The target is a DUF3504 domain-containing protein from the mussel Mytilus, and the sequence used here may represent one domain of it. Its site is a largely helical surface where aromatic side chains lie among several lysines.

Target sequence: MDDIDLLEWDPIFLTQSSYSEVSEKKESDILSYFDLKQSDNDLEITRNQFRHGQPETAKSLQNKIEESVPKNSVKKYKWGYHVFKSWQAERRLRPISDNLGIPPNCSQKDFVHMDKTELSTSLEYFIAEAKKKDGGKYPSNSMYDLFSSIQGYIRHQKSSSINFFTDPEFLRTRQVLDAVMKERATEGLGANTCKQADVISVDEETALYDKGILGVDNP

Starting design, a 68-residue minibinder: MSLEERLREAAAELRAEGVSAARAKSVLIQRASRLMDQAEGEDQWDLYDLFKDFRNEFDEEEARRRRQ

Here is the predicted structure of the unmutated complex.
Amino acid sequence: MDDIDLLEWDPIFLTQSSYSEVSEKKESDILSYFDLKQSDNDLEITRNQFRHGQPETAKSLQNKIEESVPKNSVKKYKWGYHVFKSWQAERRLRPISDNLGIPPNCSQKDFVHMDKTELSTSLEYFIAEAKKKDGGKYPSNSMYDLFSSIQGYIRHQKSSSINFFTDPEFLRTRQVLDAVMKERATEGLGANTCKQADVISVDEETALYDKGILGVDNP
Amino acid sequence: MSLEERLREAAAELRAEGVSAARAKSVLIQRASRLMDQAEGEDQWDLYDLFKDFRNEFDEEEARRRRQ
Repeated sequence: MDDIDLLEWDPIFLTQSSYSEVSEKKESDILSYFDLKQSDNDLEITRNQFRHGQPETAKSLQNKIEESVPKNSVKKYKWGYHVFKSWQAERRLRPISDNLGIPPNCSQKDFVHMDKTELSTSLEYFIAEAKKKDGGKYPSNSMYDLFSSIQGYIRHQKSSSINFFTDPEFLRTRQVLDAVMKERATEGLGANTCKQADVISVDEETALYDKGILGVDNP
Repeated sequence: MSLEERLREAAAELRAEGVSAARAKSVLIQRASRLMDQAEGEDQWDLYDLFKDFRNEFDEEEARRRRQ
């Protein structure tokens, strides 16, 4: 048994290849296991007085998790899902020649059912191609929120430990996101954009000063 | 008036009141959420896109004020 797979849950290999991350996951697995065992033993306990709270079930714990999600976060997650679905639908309508360079599952498979590799590839194309309904580009903060919302949607729909921001399968996806967000910032679609002086005429600059749009006035 | 026009009017009212960007964004998300609850199907996602645009505009206005 010489398997050195860093994602293997075998305790023998935990301290050598994934010490901090694996240790945290191992602790989480132990806690989940204990929780399941505790529910099986509740009927054997003497029913005098109990210090601890009323026993939960797996369903009641799931309800607590679902109720803790703010309604605005659910709306954000569903927004990301809908934008992604819209992108997939448009890809499916394009000529076959436009789709030869992308794996078919990226536009055809519901992303909730994609594995990490399929999802990473799909997200790279989505981040680069997604547009608002009017055809305009998403600004940097909206692209980031779409990306995080897709993760939130997956976690909302199923128990998943997927993490776009830390899992190695999404390293290239994060690089594409960073590149697109930087491109949007240079196009004036970042949160704090400034116009380049050498690309505006004297008349345009004068109009901006007259309107108080440029922040050149001192307090 | 359309739900999008109502959201535009809400953003304009918040700008006219001169409240902080943090308060404007908090009120705006509450109003956008109510309008989304009234929207049919995919129209609510168009409202969310528009809300994100207005949120960004309040951040830009806040940044501009800090430079003054």

All structures and effects on binding described here come from a structure prediction model, not from laboratory measurement.

At the start, binder helix 2 meets target Asn72 and Lys75, while helix 3 covers target Trp79 and forms salt bridges with Lys132, Lys133 and Asp145. Each variant is made from the running best and compared with it.

The binder is first modified by changing Glu60 to Arg, and its predicted affinity falls. Glu60, in helix 3, only grazes target Gly190 and Ala191, and the variant cannot be placed reliably on the target. Added positive charge may be unwelcome near a lysine-rich site, although the contacts do not establish this.

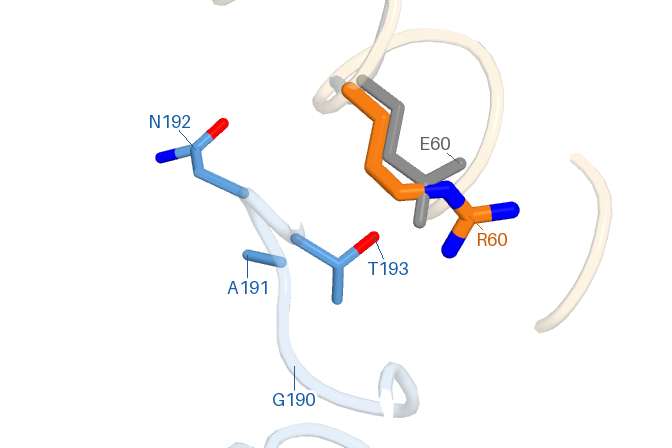
Glu60 to Arg is overlaid on the earlier pose near target Gly190 and Ala191, with the old side chain gray, the new one orange and target residues blue. The close-ups each come from a single predicted structure, whose polar contacts are dashed; the description keeps to bonds found in a majority of the models.

By the model's reckoning, the Ser33 to Asp variant is a weaker binder than the running best. Ser33, in helix 2, hydrogen-bonds to target Asn72 and Lys75 and rests against that lysine. With Asp, no dependable binding mode emerges, suggesting that a small hydroxyl fits here better than a carboxylate, despite the neighboring positive charge.

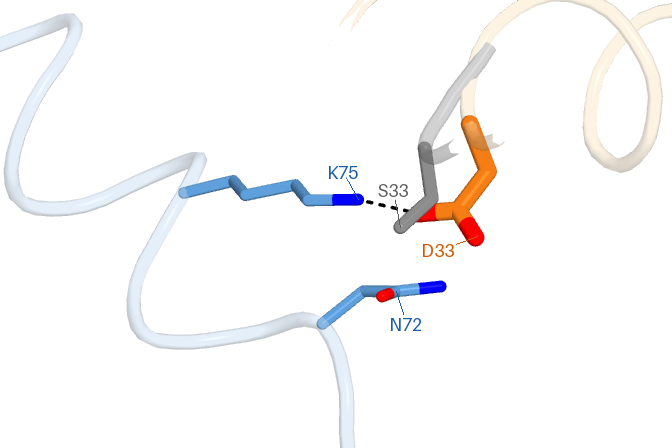
Ser33 to Asp is shown with target Asn72 and Lys75.

The Asp59 to Arg variant shows greatly reduced binding in the prediction. Asp59, in helix 3, makes only glancing contact with target Asn192, and the variant's placement is uncertain. Charge reversal may again be responsible, since so slight a contact cannot explain the loss.

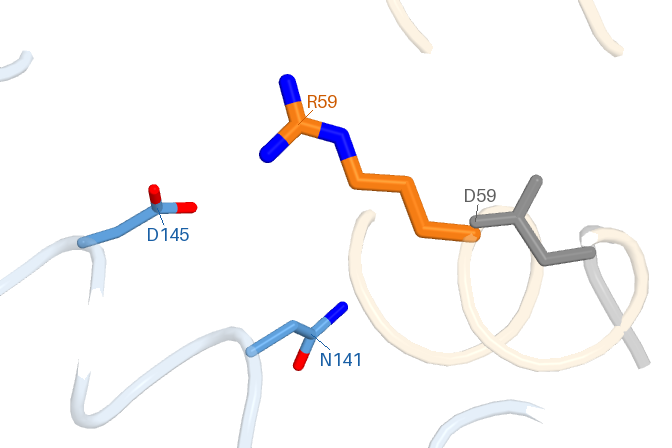
Asp59 to Arg is overlaid on the earlier pose with target Asn141 and Asp145.

Modeling suggests that, upon changing Gly18 to Gln, the binder loses much of its affinity. This loop residue has no persistent target contact, yet the variant yields no convincing complex. The loop may need a backbone conformation that glycine adopts more easily.

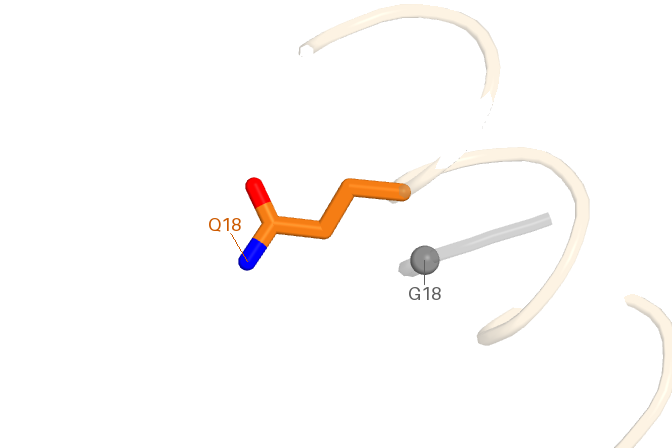
Gly18 to Gln is overlaid on the earlier pose, with no target residue near enough to draw.

The Asp49 to Glu variant is expected to bind more avidly than the starting design, and it becomes the running best. This helix 3 residue keeps its hydrogen bonds to target Trp79 and Tyr138, and now packs against both rings instead of Tyr138 alone, plausibly through its extra methylene. The binder shifts, adding hydrogen bonds from Glu42 to target His82 and from Asn56 to target Asn141, plus a salt bridge from Arg55 to target Asp145. Binder Asp46 stops packing against target Lys133.

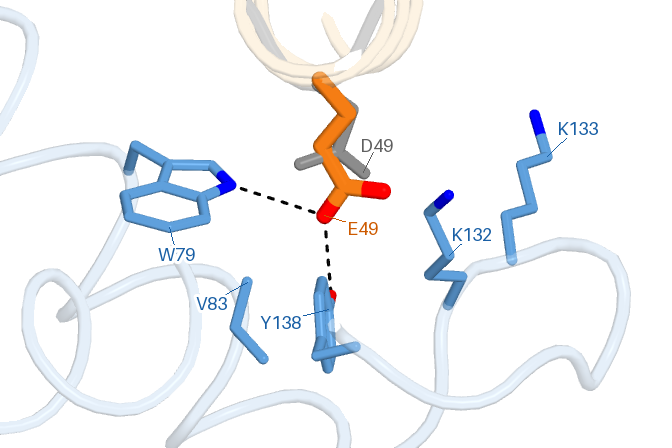
Asp49 to Glu is shown in the new pose with target Trp79, Lys133 and Tyr138.

The Trp45 to Gln variant is computed to be strongly affinity-lowering. Trp45, in helix 3, lies against target Lys78, Trp79 and His82, and without it the model finds no reliable arrangement. Glutamine probably cannot replace the broad packing surface of the indole ring.

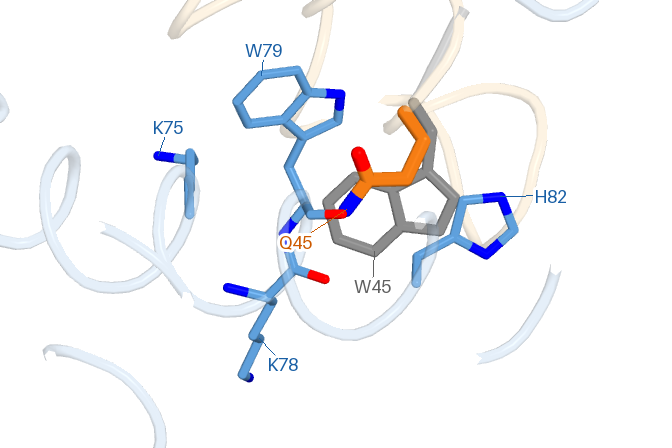
Trp45 to Gln is overlaid on the earlier pose with target Lys78, Trp79 and His82.

The binder is next modified by changing Glu60 to Met, and its predicted affinity holds steady, leaving the running best in place. Glu60 now brushes target Gly188 and Asn192, whereas Met makes no lasting contact, and binder Asn56 loses its hydrogen bond to target Asn141. A negative charge at position 60 thus appears dispensable.

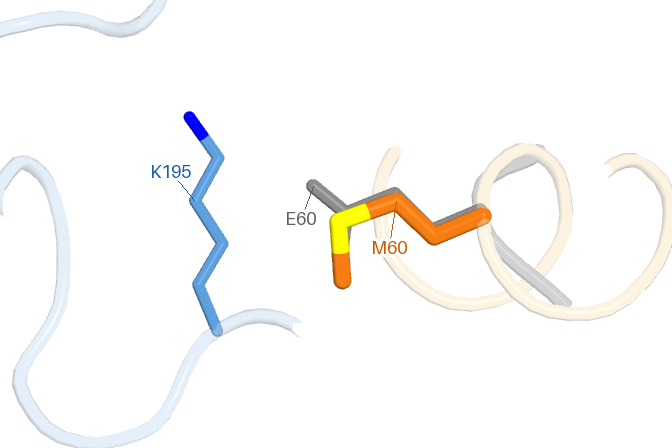
Glu60 to Met is shown in the new pose with target Lys195.

By the model's reckoning, the variant combining Gly18 to Gln, Val19 to Ala and Lys25 to Arg is a much weaker binder than the running best. The two loop residues have no regular target partner, while Lys25, in helix 2, forms a salt bridge with target Asp3. The variant cannot be positioned with confidence. Gly18 to Gln is a plausible cause, given its earlier effect alone, but the other substitutions may contribute.

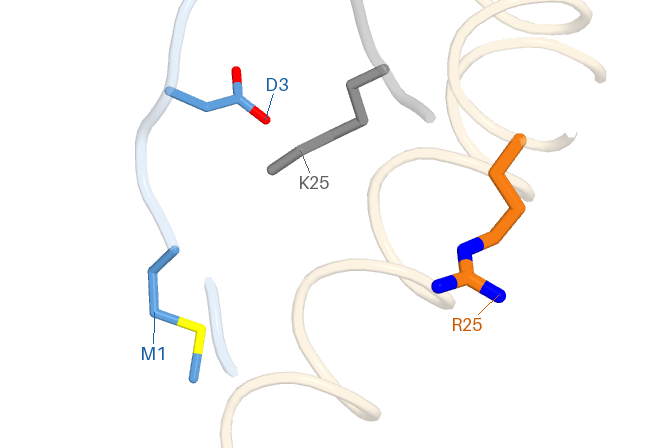
Lys25 to Arg is overlaid on the earlier pose with target Met1 and Asp3.

The Lys52 to Arg variant is expected to bind more tightly than the running best, and it is carried forward. Like Lys, Arg at this helix 3 position packs against target Trp79 and Asp145 and forms a salt bridge with the latter. As the binder shifts, a hydrogen bond replaces packing at target Ser142, and another reaches the backbone of target Asn141. The guanidinium group's additional donors probably let it serve several partners at once.

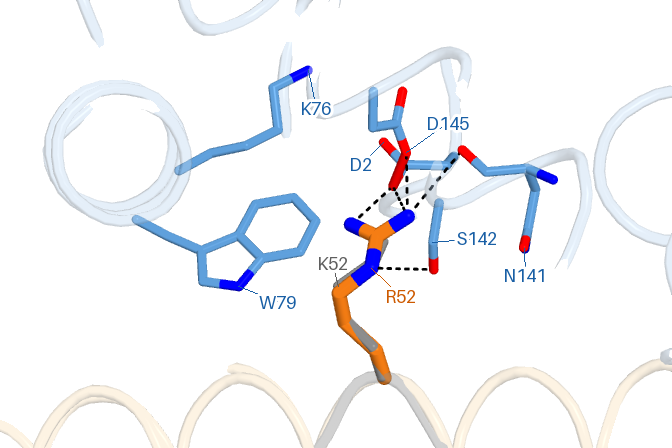
Lys52 to Arg is shown with target Trp79, Asn141, Ser142 and Asp145.

The Ile29 to Glu variant is computed to be affinity-enhancing and becomes the running best. Ile29, in helix 2, only packs against target Asn72, while Glu both packs and hydrogen-bonds there. A polar partner may suit this amide better, although the binder also moves and its Arg52 loses the bond to the target Asn141 backbone.

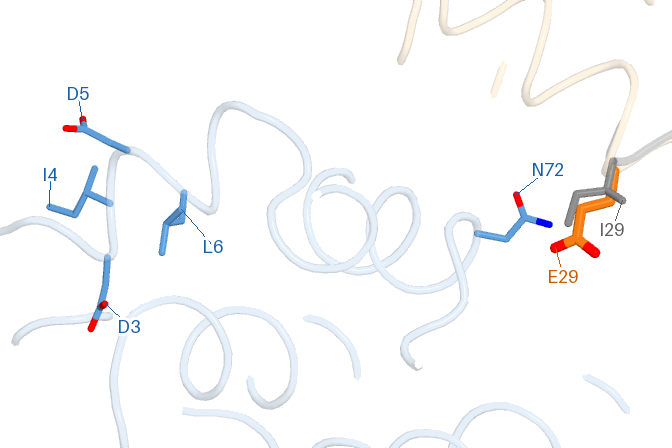
Ile29 to Glu is shown with target Asn72 and Asp3 through Leu6.

The binder is then modified through Gln30 to Asn, Glu40 to Gly and Phe54 to Leu, and its predicted affinity rises, so all three are kept. Asn30, in helix 2, makes a hydrogen bond to target Asn72 that Gln lacked, while binder Glu29 loses its own in the adjusted complex. Position 40, in a loop, and position 54, in helix 3, have no consistent target contact before or after. The gain cannot be assigned to any one substitution.

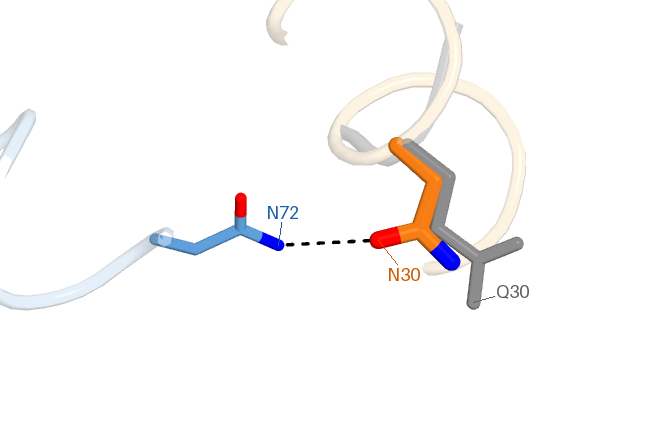
Gln30 to Asn is shown in the new pose with target Asn72.

Modeling suggests that, with Glu29 to Pro, Asn30 to His and Ser33 to Thr, the binder loses affinity. All three positions let go of target Asn72, and Thr33 only skims target Lys75. The binder repositions, breaking its Asp37 salt bridge to Lys75 and its hydrogen bonds to target Asn141 and Ser142. New contacts, including a salt bridge from binder Glu4 to target Lys133, apparently do not compensate. Proline may also distort helix 2, but its effect is not isolated.

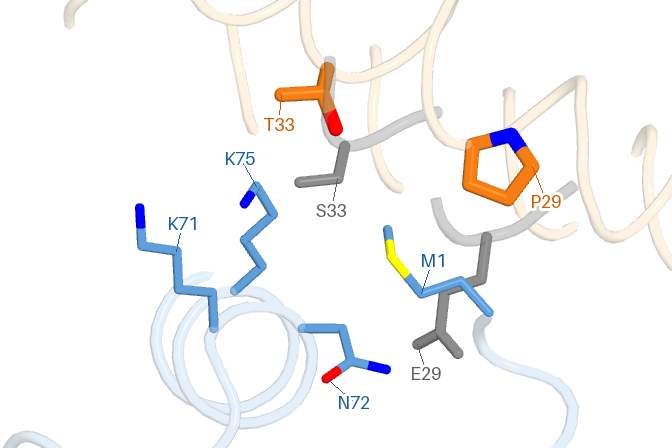
Ser33 to Thr and Glu29 to Pro are shown with target Lys71, Asn72 and Lys75.

The Glu60 to Asp variant shows essentially unchanged binding in the prediction and is not retained. The shorter acid trades a faint contact with target Gly190 for one with Asn192, consistent with a peripheral position.

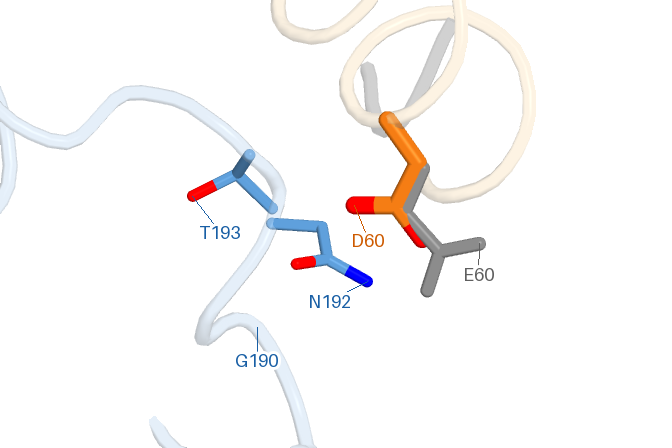
Glu60 to Asp is shown with target Gly190, Asn192 and Thr193.

The Ala22 to Arg variant is expected to bind about as well as the running best, which stays in place. Neither side chain at this helix 2 position engages the target steadily, so added positive charge seems tolerable here.

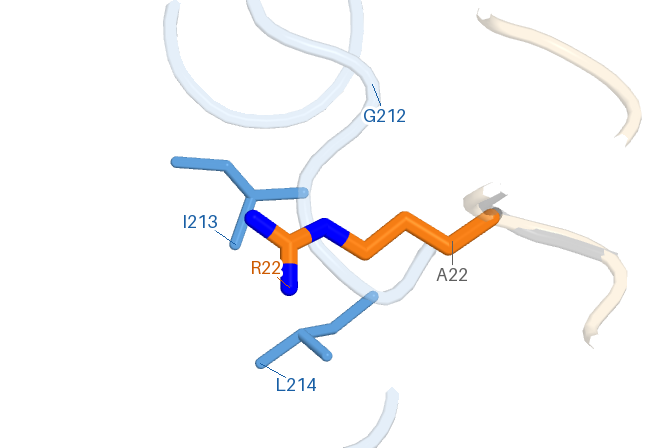
Ala22 to Arg is shown in the new pose with target Gly212, Ile213 and Leu214.

The variant combining Tyr48 to Gln, Asp59 to Thr and Glu60 to Gln, all in helix 3, is computed to be affinity-lowering. Tyr48 lies against target Lys76 and Trp79, whereas Gln48 keeps only Trp79. Thr59 gains packing with target Ala191, and Gln60 hydrogen-bonds to the target Gly190 backbone. Among other rearrangements, binder Trp45 gains a hydrogen bond to target His82, and binder Arg52 loses one to target Ser142. Losing the aromatic ring may outweigh the peripheral gains, though the three effects cannot be separated.

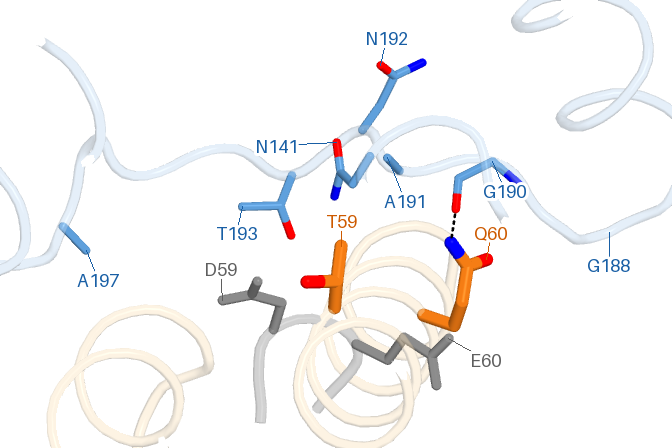
Glu60 to Gln and Asp59 to Thr are shown with target Gly190, Ala191 and Asn192.

The best design overall carries Ile29 to Glu, Gln30 to Asn, Glu40 to Gly, Asp49 to Glu, Lys52 to Arg and Phe54 to Leu. It is predicted to bind far better than the starting design, with a confidently modeled interface.

Final sequence: MSLEERLREAAAELRAEGVSAARAKSVLENRASRLMDQAGGEDQWDLYELFRDLRNEFDEEEARRRRQ

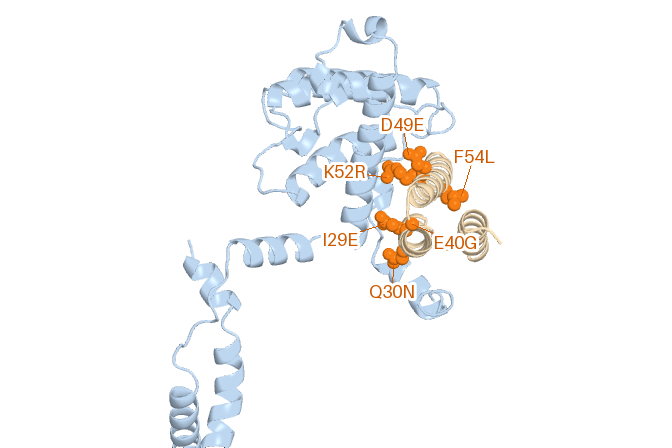
The final complex is shown with the target pale blue, the binder pale orange and side chains that differ from the start as orange spheres.

The predictions favor a binder whose helix 3 surrounds target Trp79 with aromatic side chains at positions 45 and 48, a glutamate at 49 that also reaches target Tyr138, and an arginine at 52 that engages target Ser142 and Asp145. Around this core, binder Asp46 and Asp53 pair with target Lys133 and Lys132, and binder Asn56 bonds to target Asn141. On helix 2, they favor polar residues at 29 and 30 facing target Asn72, a serine at 33, and Met36 and Asp37 against target Lys75. They disfavor losing Trp45 or the loop glycine at 18, placing aspartate at 33, disrupting the contacts around target Asn72, and introducing arginine at binder position 59 or 60.